# Substitutions in a minibinder against a PAAR domain-containing protein

The target is a PAAR domain-containing protein from Enterobacteriaceae: MAKGHYLVMGDRTTCGGRIIEGAEDHQLLGMPVAREGDKVSCGLTPFIYVIQGGILNDTLHGRKLAGTLESFSTCPCKARFISSLPLDTYE

The starting binder has 86 residues: PVKIDLYGFDYFFKDYPKLKREFRRVVEKIVEKLEKKNGFKKAKVFLLKDEEENELWLVIFTDNGGYYPFRAKTIERLKEKIEEKI

Every structure and binding effect described here is a computational prediction, not a measurement.

Design 1. How does Leu47Ala compare in affinity with its parent, the best design so far (here, the starting binder)? Prediction: it falls far short. Leu47, on the binder's second strand, only grazes target Pro46, and alanine does the same. The contacts do not explain the drop, though a bulky side chain here may help support the strand.

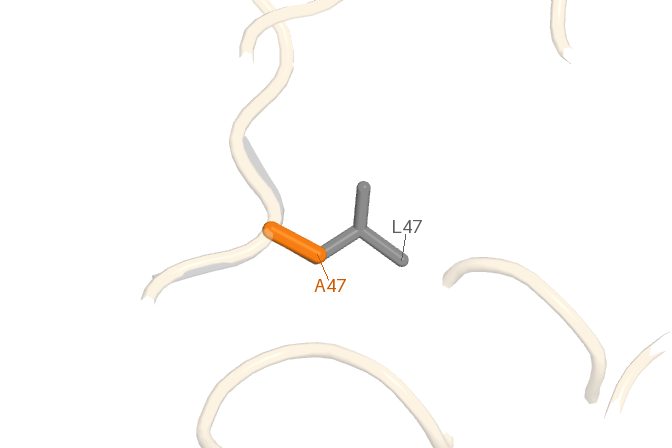
Leu47Ala, with the old side chain gray and the new one orange; target residues are blue in close-ups, but none is near enough to be drawn here. The close-ups each come from a single predicted structure, whose polar contacts are dashed; the text goes by what most predictions agree on, which may be fewer bonds.

Design 2. Does Tyr11Arg make a stronger binder, a weaker one, or no difference? Prediction: a much weaker binder. Tyr11, in the binder's first helix, rests against target Pro46 and Phe47. With arginine, the model cannot place the binder reliably. A flexible, charged side chain is probably a poor partner for those two nonpolar rings.

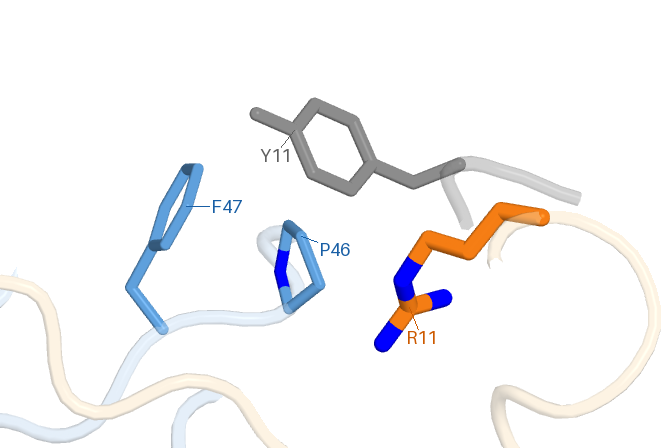
Tyr11Arg, shown with target Pro46 and Phe47.

Design 3. What does Tyr11Ile do to binding? Prediction: binding is impaired. Isoleucine keeps the contact with target Pro46 but loses Phe47, while binder Tyr7 gains a contact with target Gly43. Nonpolar character seems to preserve part of the interaction, but the shorter, branched side chain apparently cannot cover the patch as tyrosine does.

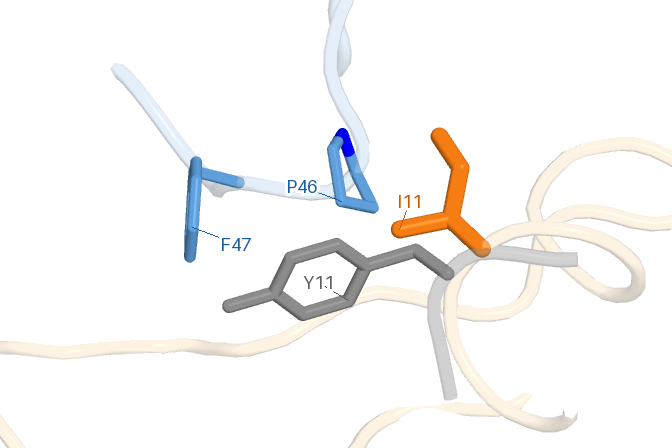
Tyr11Ile, shown with target Pro46 and Phe47.

Design 4. After Phe61Arg, how well does the binder bind? Prediction: probably far less well than before. Phe61, on the binder's third strand, lies against target Gly10, Arg18 and Ile20, and the arginine variant has no dependable bound structure. A likely reason is that it gives up hydrophobic packing while bringing a positive charge toward the target's own Arg18.

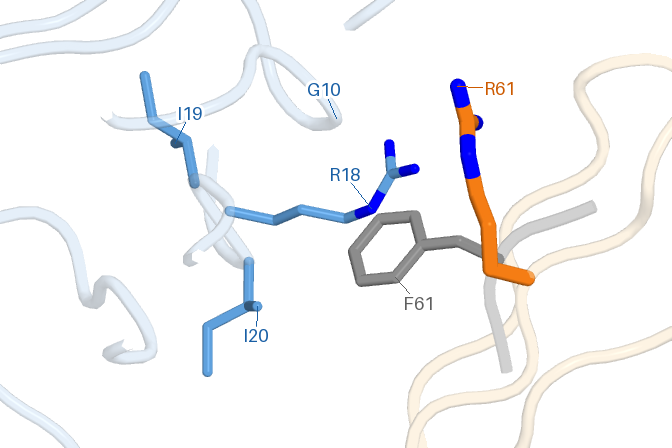
Phe61Arg, shown with target Gly10, Arg18, Ile19 and Ile20.

Design 5. What's the verdict on Leu47Tyr? Prediction: favorable, with stronger binding. Like leucine, tyrosine barely reaches target Pro46. The differences lie elsewhere: Tyr7, on the binder's first strand, now sits against target Gly43 and hydrogen-bonds to the backbone of Cys42 and Gly43, and binder Lys44 is no longer near the like-charged target Arg18. That repulsion also disappears with Leu47Ala, so it cannot be the whole explanation. The benefit may be indirect, through how the binder sits. Leu47Tyr is carried forward.

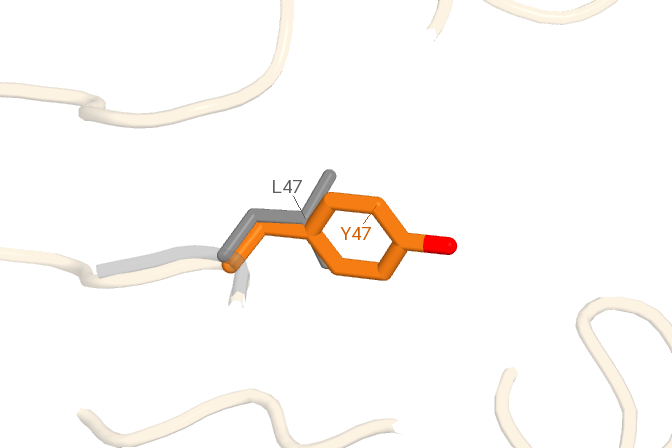
Leu47Tyr, with no target residue near enough to be drawn.

Design 6. Does the binder bind better with Tyr7Gln/Tyr11Trp/Leu48Trp/Tyr67Leu? Prediction: no, far worse. In the parent, Tyr7 hydrogen-bonds to the target backbone from Cys42 to Thr45, and Tyr11 covers target Pro46 and Phe47. Binder Leu48 nestles against target Ser41, Pro46 and Ile48, while binder Tyr67 touches target Met9 and hydrogen-bonds to the Ile20 backbone. The variant cannot be positioned with confidence. Crowding by the tryptophans and lost hydrogen bonds are both plausible, but no single substitution can be blamed.

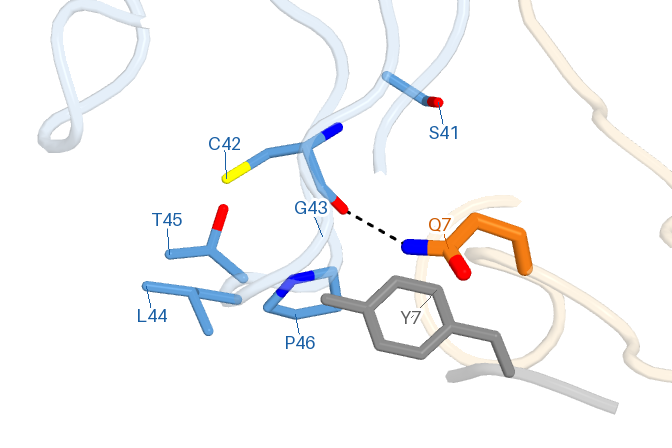
Tyr7Gln, shown with the target stretch from Ser41 to Pro46.

Design 7. How does Tyr11Pro compare with the parent in affinity? Prediction: it falls far short. Proline still touches target Pro46 but not Phe47. Its neighbors suffer too, as binder Phe12 loses target Phe47 and binder Tyr7 loses target Pro46. Proline lacks both an aromatic ring and a backbone hydrogen-bond donor, so it may distort the first helix as well as shrink the contact.

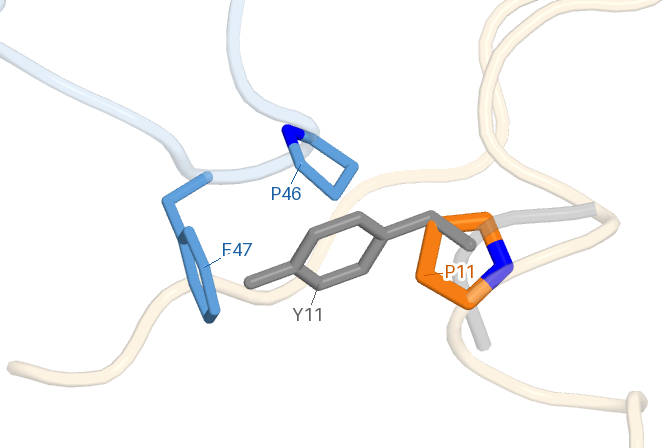
Tyr11Pro, shown with target Pro46 and Phe47.

Design 8. Is the Phe46Trp binder stronger, weaker or unchanged? Prediction: stronger. From the binder's second strand, both rings lie against target Gly17, Arg18 and Ser41. Since the partners are the same, the gain may come from covering them more fully. Glycine leaves the target backbone exposed and arginine offers a long flank, a surface that should suit tryptophan's broad, flat ring. Phe46Trp joins Leu47Tyr in the parent.

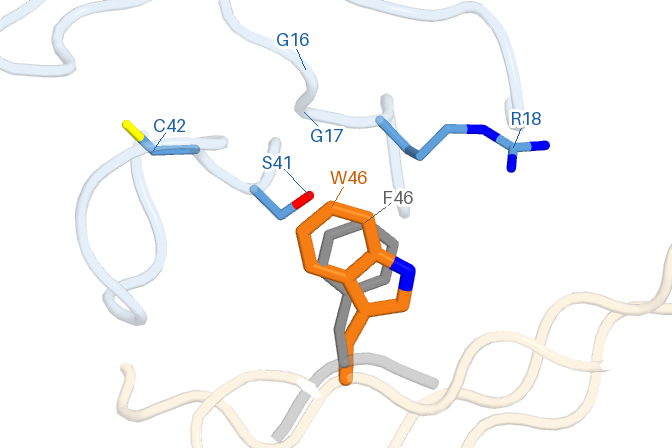
Phe46Trp, shown with target Gly16, Gly17, Arg18, Ser41 and Cys42.

Design 9. What effect does Pro69Ile have on binding? Prediction: binding is impaired. Pro69, on the binder's fourth strand, has no lasting contact with the target, and isoleucine only brushes target Met9 and Ile20. Binder Glu53 gains a salt bridge to target Lys39, but binder Phe61 loses target Gly10, and binder Tyr7 loses its packing against target Gly43 and its hydrogen bond to the Leu44 backbone. The rearrangement seems to cost more than it gains.

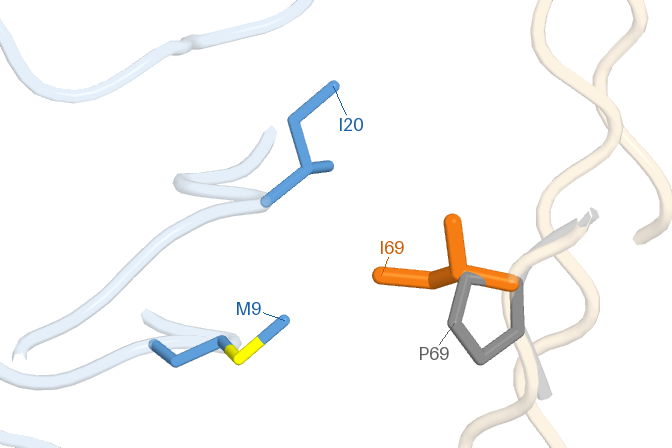
Pro69Ile, shown with target Met9 and Ile20.

Design 10. How well does the binder bind after Trp57Met? Prediction: probably much less well. Trp57, on the binder's third strand, spans target Ile20, Lys39 and Ile48, whereas methionine scarcely reaches the two isoleucines. Binder Tyr7 also loses hydrogen bonds to the target backbone, although binder Trp46 gains one at target Cys42. Methionine is hydrophobic but probably too slender to fill the space the ring leaves.

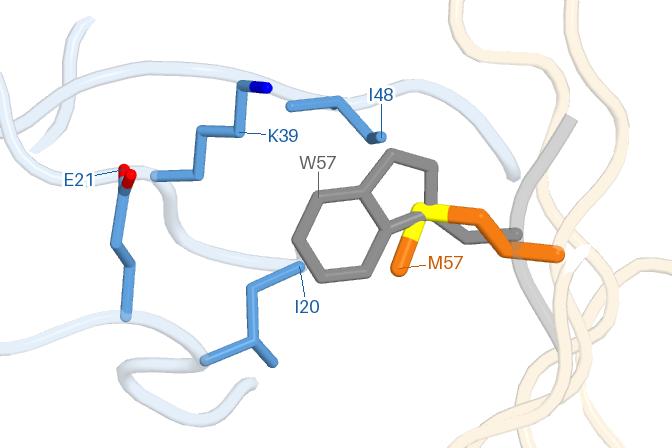
Trp57Met, shown with target Ile20, Glu21, Lys39 and Ile48.

Design 11. What's the verdict on Phe12Val? Prediction: unfavorable, with much weaker binding. In the parent's first helix, Phe12 joins Tyr11 against target Pro46 and Phe47. Valine keeps no steady hold on the target, and binder Tyr7 and Phe61 lose target Pro46 and Gly10, respectively. Valine is probably too short for this patch, and its branching may also sit poorly in a helix.

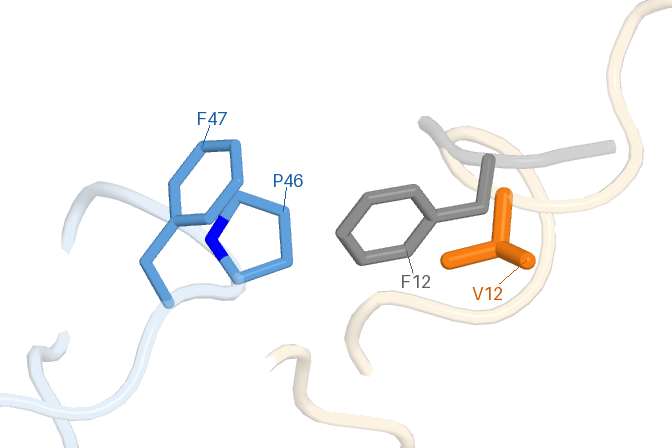
Phe12Val, shown with target Pro46 and Phe47.

Design 12. Does Asp50Ile make the binder bind better? Prediction: no, far worse. Asp50, on the binder's second strand, forms a salt bridge with target Lys39 and leans on target Ile48. The isoleucine variant yields no trustworthy arrangement of the complex, so the cause is uncertain. A branched, wholly nonpolar side chain may fit badly beside the lysine, with nothing to offer its charged tip.

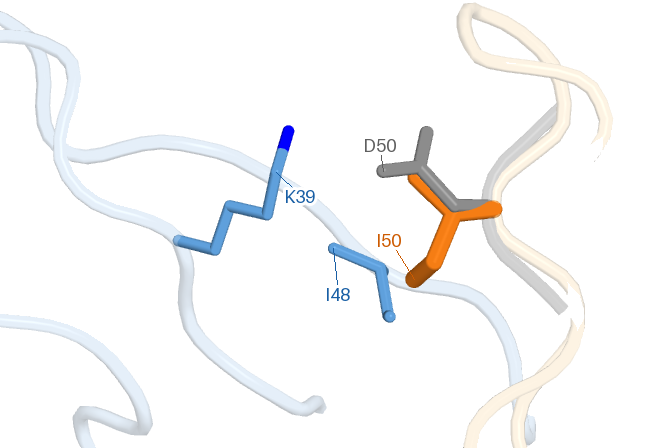
Asp50Ile, with the variant laid onto the parent's pose beside target Lys39 and Ile48.

Design 13. How does Gly8Leu measure up to the parent in affinity? Prediction: it falls far short. Gly8, in a binder loop, just skims target Pro46. Leucine instead presses against target Thr45, and neighboring binder Tyr7 loses its contacts with Thr45 and Pro46. The added bulk may displace that neighbor, or the loop may need glycine's backbone freedom.

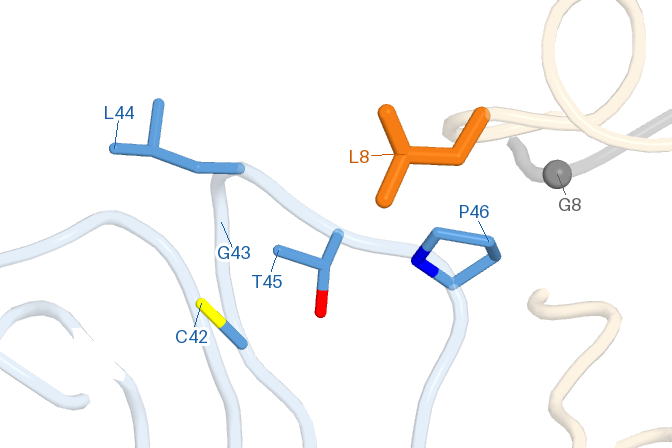
Gly8Leu, shown with the target stretch from Cys42 to Pro46.

Design 14. Does Gly8Asn/Lys49Glu/Glu51Leu/Tyr67Glu give a stronger binder, a weaker one, or no change? Prediction: a much weaker binder. Asn8 settles against target Pro46. Binder positions 49 and 51 still touch target Phe47, and 49 keeps its backbone hydrogen bonds to target Pro46 and Ile48. On the fourth strand, Glu67 retains target Met9 but loses the hydrogen bond to Ile20. Binder Tyr7 also loses hydrogen bonds to target Cys42 and Gly43, and binder Lys44 again approaches target Arg18. Positions 8 and 67 are plausible culprits, but neither is isolated here.

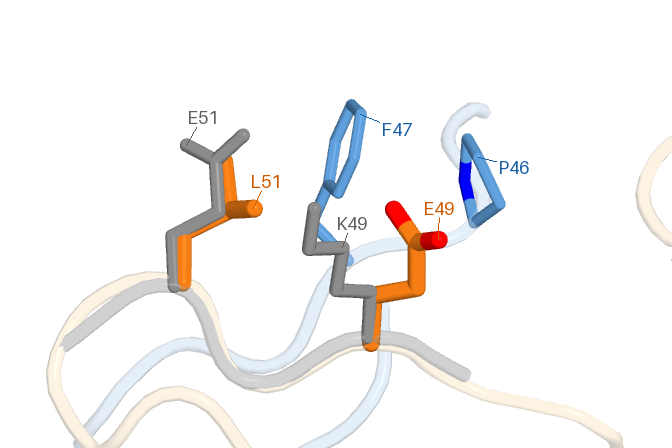
Lys49Glu/Glu51Leu, shown with target Pro46 and Phe47.

Design 15. What does Lys44Glu/Tyr47Leu/Lys49Gly/Glu51Pro do to binding? Prediction: binding is improved. On the binder's second strand, Lys44 has no steady partner, whereas Glu44 forms salt bridges with target Arg12 and Arg18. Gly49 gives up target Phe47 but keeps the backbone hydrogen bonds, and Pro51, in the following loop, only brushes target Phe47 and Ile48. Position 47 returns to leucine, still grazing target Pro46. Binder Tyr7 loses its hydrogen bonds to target Cys42 and Gly43, while binder Trp57 gains target Glu21. The charge reversal is an appealing explanation, but it is not tested alone. All four substitutions are carried forward, along with Trp46.

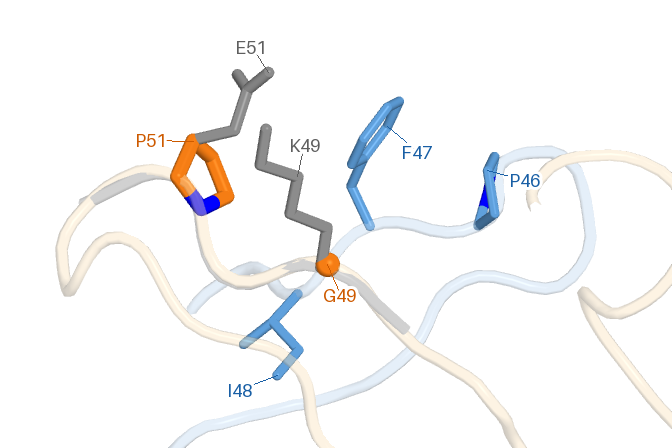
Lys49Gly/Glu51Pro, shown with target Pro46, Phe47 and Ile48.

Design 16. After Asp50Tyr, how well does the binder bind? Prediction: probably about as well as before. Tyrosine trades the salt bridge for packing against target Lys39 and still touches Ile48, while binder Trp57 loses target Glu21. The salt bridge therefore looks replaceable, perhaps because a ring can lie along the lysine in a way isoleucine cannot. The parent keeps Asp50.

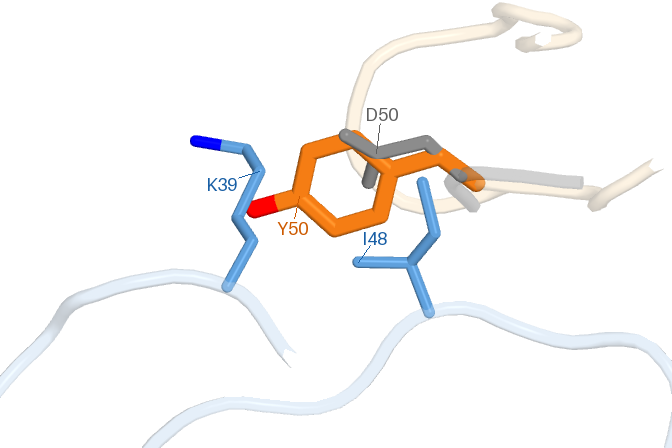
Asp50Tyr, shown with target Lys39 and Ile48.

Design 17. What's the verdict on Leu6Tyr/Lys37Glu/Trp46Phe/Gly49Tyr? Prediction: unfavorable, with weaker binding. Binder positions 6 and 37, in the first strand and second helix, have no steady target contact before or after. Phe46 keeps target Arg18 and Ser41 but loses Gly17, and Tyr49 adds target Phe47. Binder Glu52 gains a salt bridge to target Lys39, while binder Trp57 loses target Glu21. The result fits the earlier preference for tryptophan at 46, though the other substitutions may contribute.

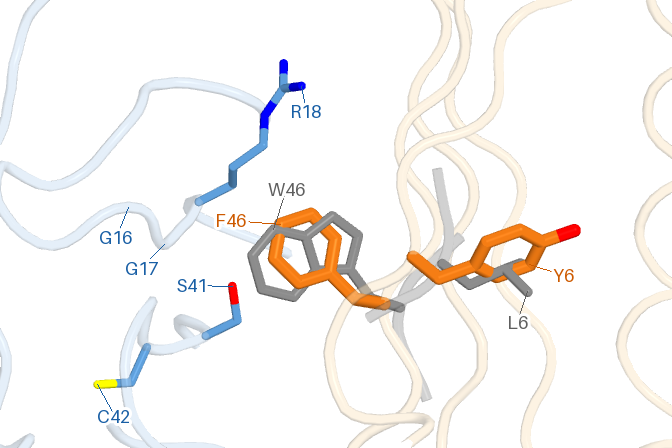
Trp46Phe/Leu6Tyr, shown with target Gly16, Gly17, Arg18, Ser41 and Cys42.

Design 18. Does the binder bind better with Gly49Trp? Prediction: no, about the same. Tryptophan adds a contact with target Phe47 and preserves the backbone hydrogen bonds to target Pro46 and Ile48. With the smallest and largest side chains faring alike, this position probably works mainly through its backbone. The parent keeps Gly49.

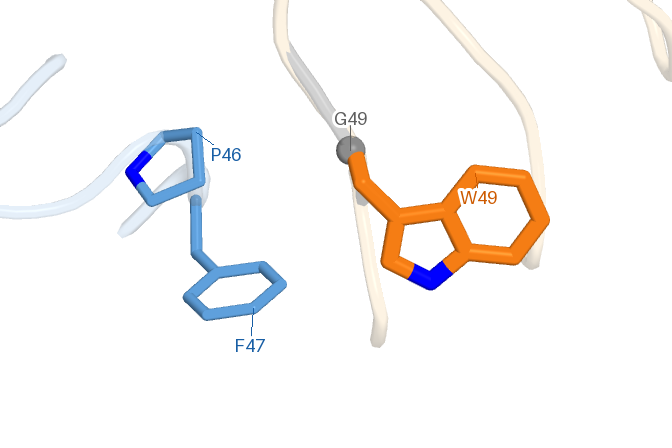
Gly49Trp, shown with target Pro46 and Phe47.

Design 19. How does Phe12Glu/Gly49Glu/Phe61Tyr/Tyr67Asp compare with the parent in affinity? Prediction: it falls far short. Glu12 lets go of target Pro46, and Asp67 of target Met9 and Ile20. Tyr61 keeps target Arg18 but loses Gly10 and Ile20, while Glu49 retains its backbone bonds and touches target Phe47. Among other shifts, binder Trp46 trades target Arg18 for Gly43. Replacing rings with acids beside nonpolar surfaces is probably costly, though the individual effects cannot be separated.

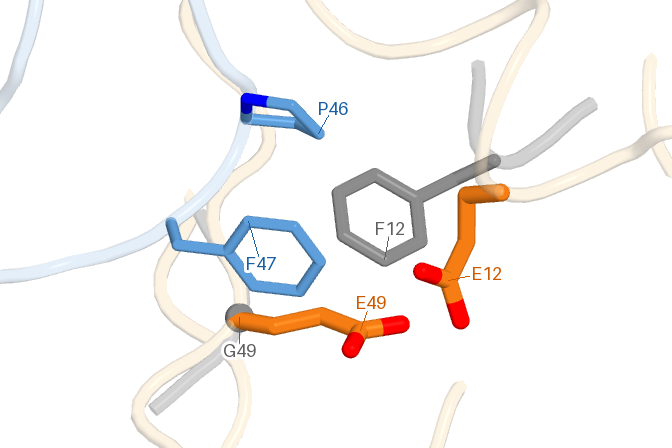
Gly49Glu/Phe12Glu, shown with target Pro46 and Phe47.

The best binder overall is design 15, which differs from the start by Lys44Glu/Phe46Trp/Lys49Gly/Glu51Pro. It is predicted to bind far better than the starting binder, and its interface is modelled with confidence.

Its sequence is: PVKIDLYGFDYFFKDYPKLKREFRRVVEKIVEKLEKKNGFKKAEVWLLGDPEENELWLVIFTDNGGYYPFRAKTIERLKEKIEEKI

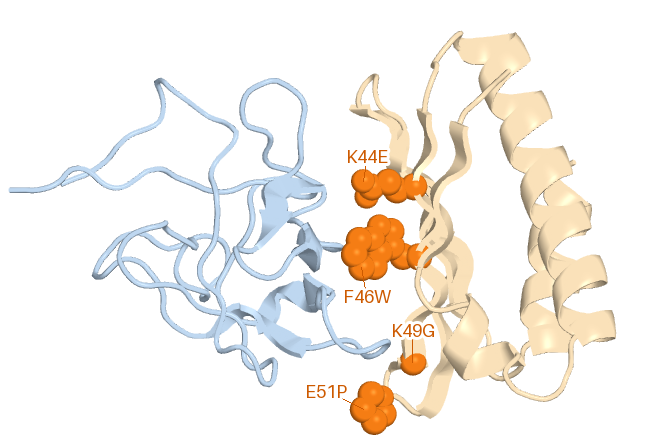
The whole final complex, with the target pale blue, the binder pale orange and the side chains that differ from the start as orange spheres.

The predictions favor a binder whose second strand pairs with the target backbone at Pro46 and Ile48, surrounded by aromatic side chains. Binder position 49 supplies that pairing and accepts either glycine or tryptophan, with Leu48 packing alongside. Binder Tyr11 and Phe12 cover the target's Pro46 and Phe47 patch, and tryptophan is preferred at 46, over target Gly17, Arg18 and Ser41. Binder Trp57, Phe61 and Tyr67 gather around target Ile20, with the tyrosine also hydrogen-bonding to its backbone.

Near the target's positive charges, the best design has glutamate at 44 facing Arg12 and Arg18, although its separate contribution is unknown. Aspartate and tyrosine at 50 do about equally well beside target Lys39. The predictions argue against smaller or charged replacements for the interface rings, and against leucine at 8, alanine at 47, and isoleucine at 50 or 69. Positions 8, 47 and 69 hardly touch the target, yet they deserve as much care as those that do.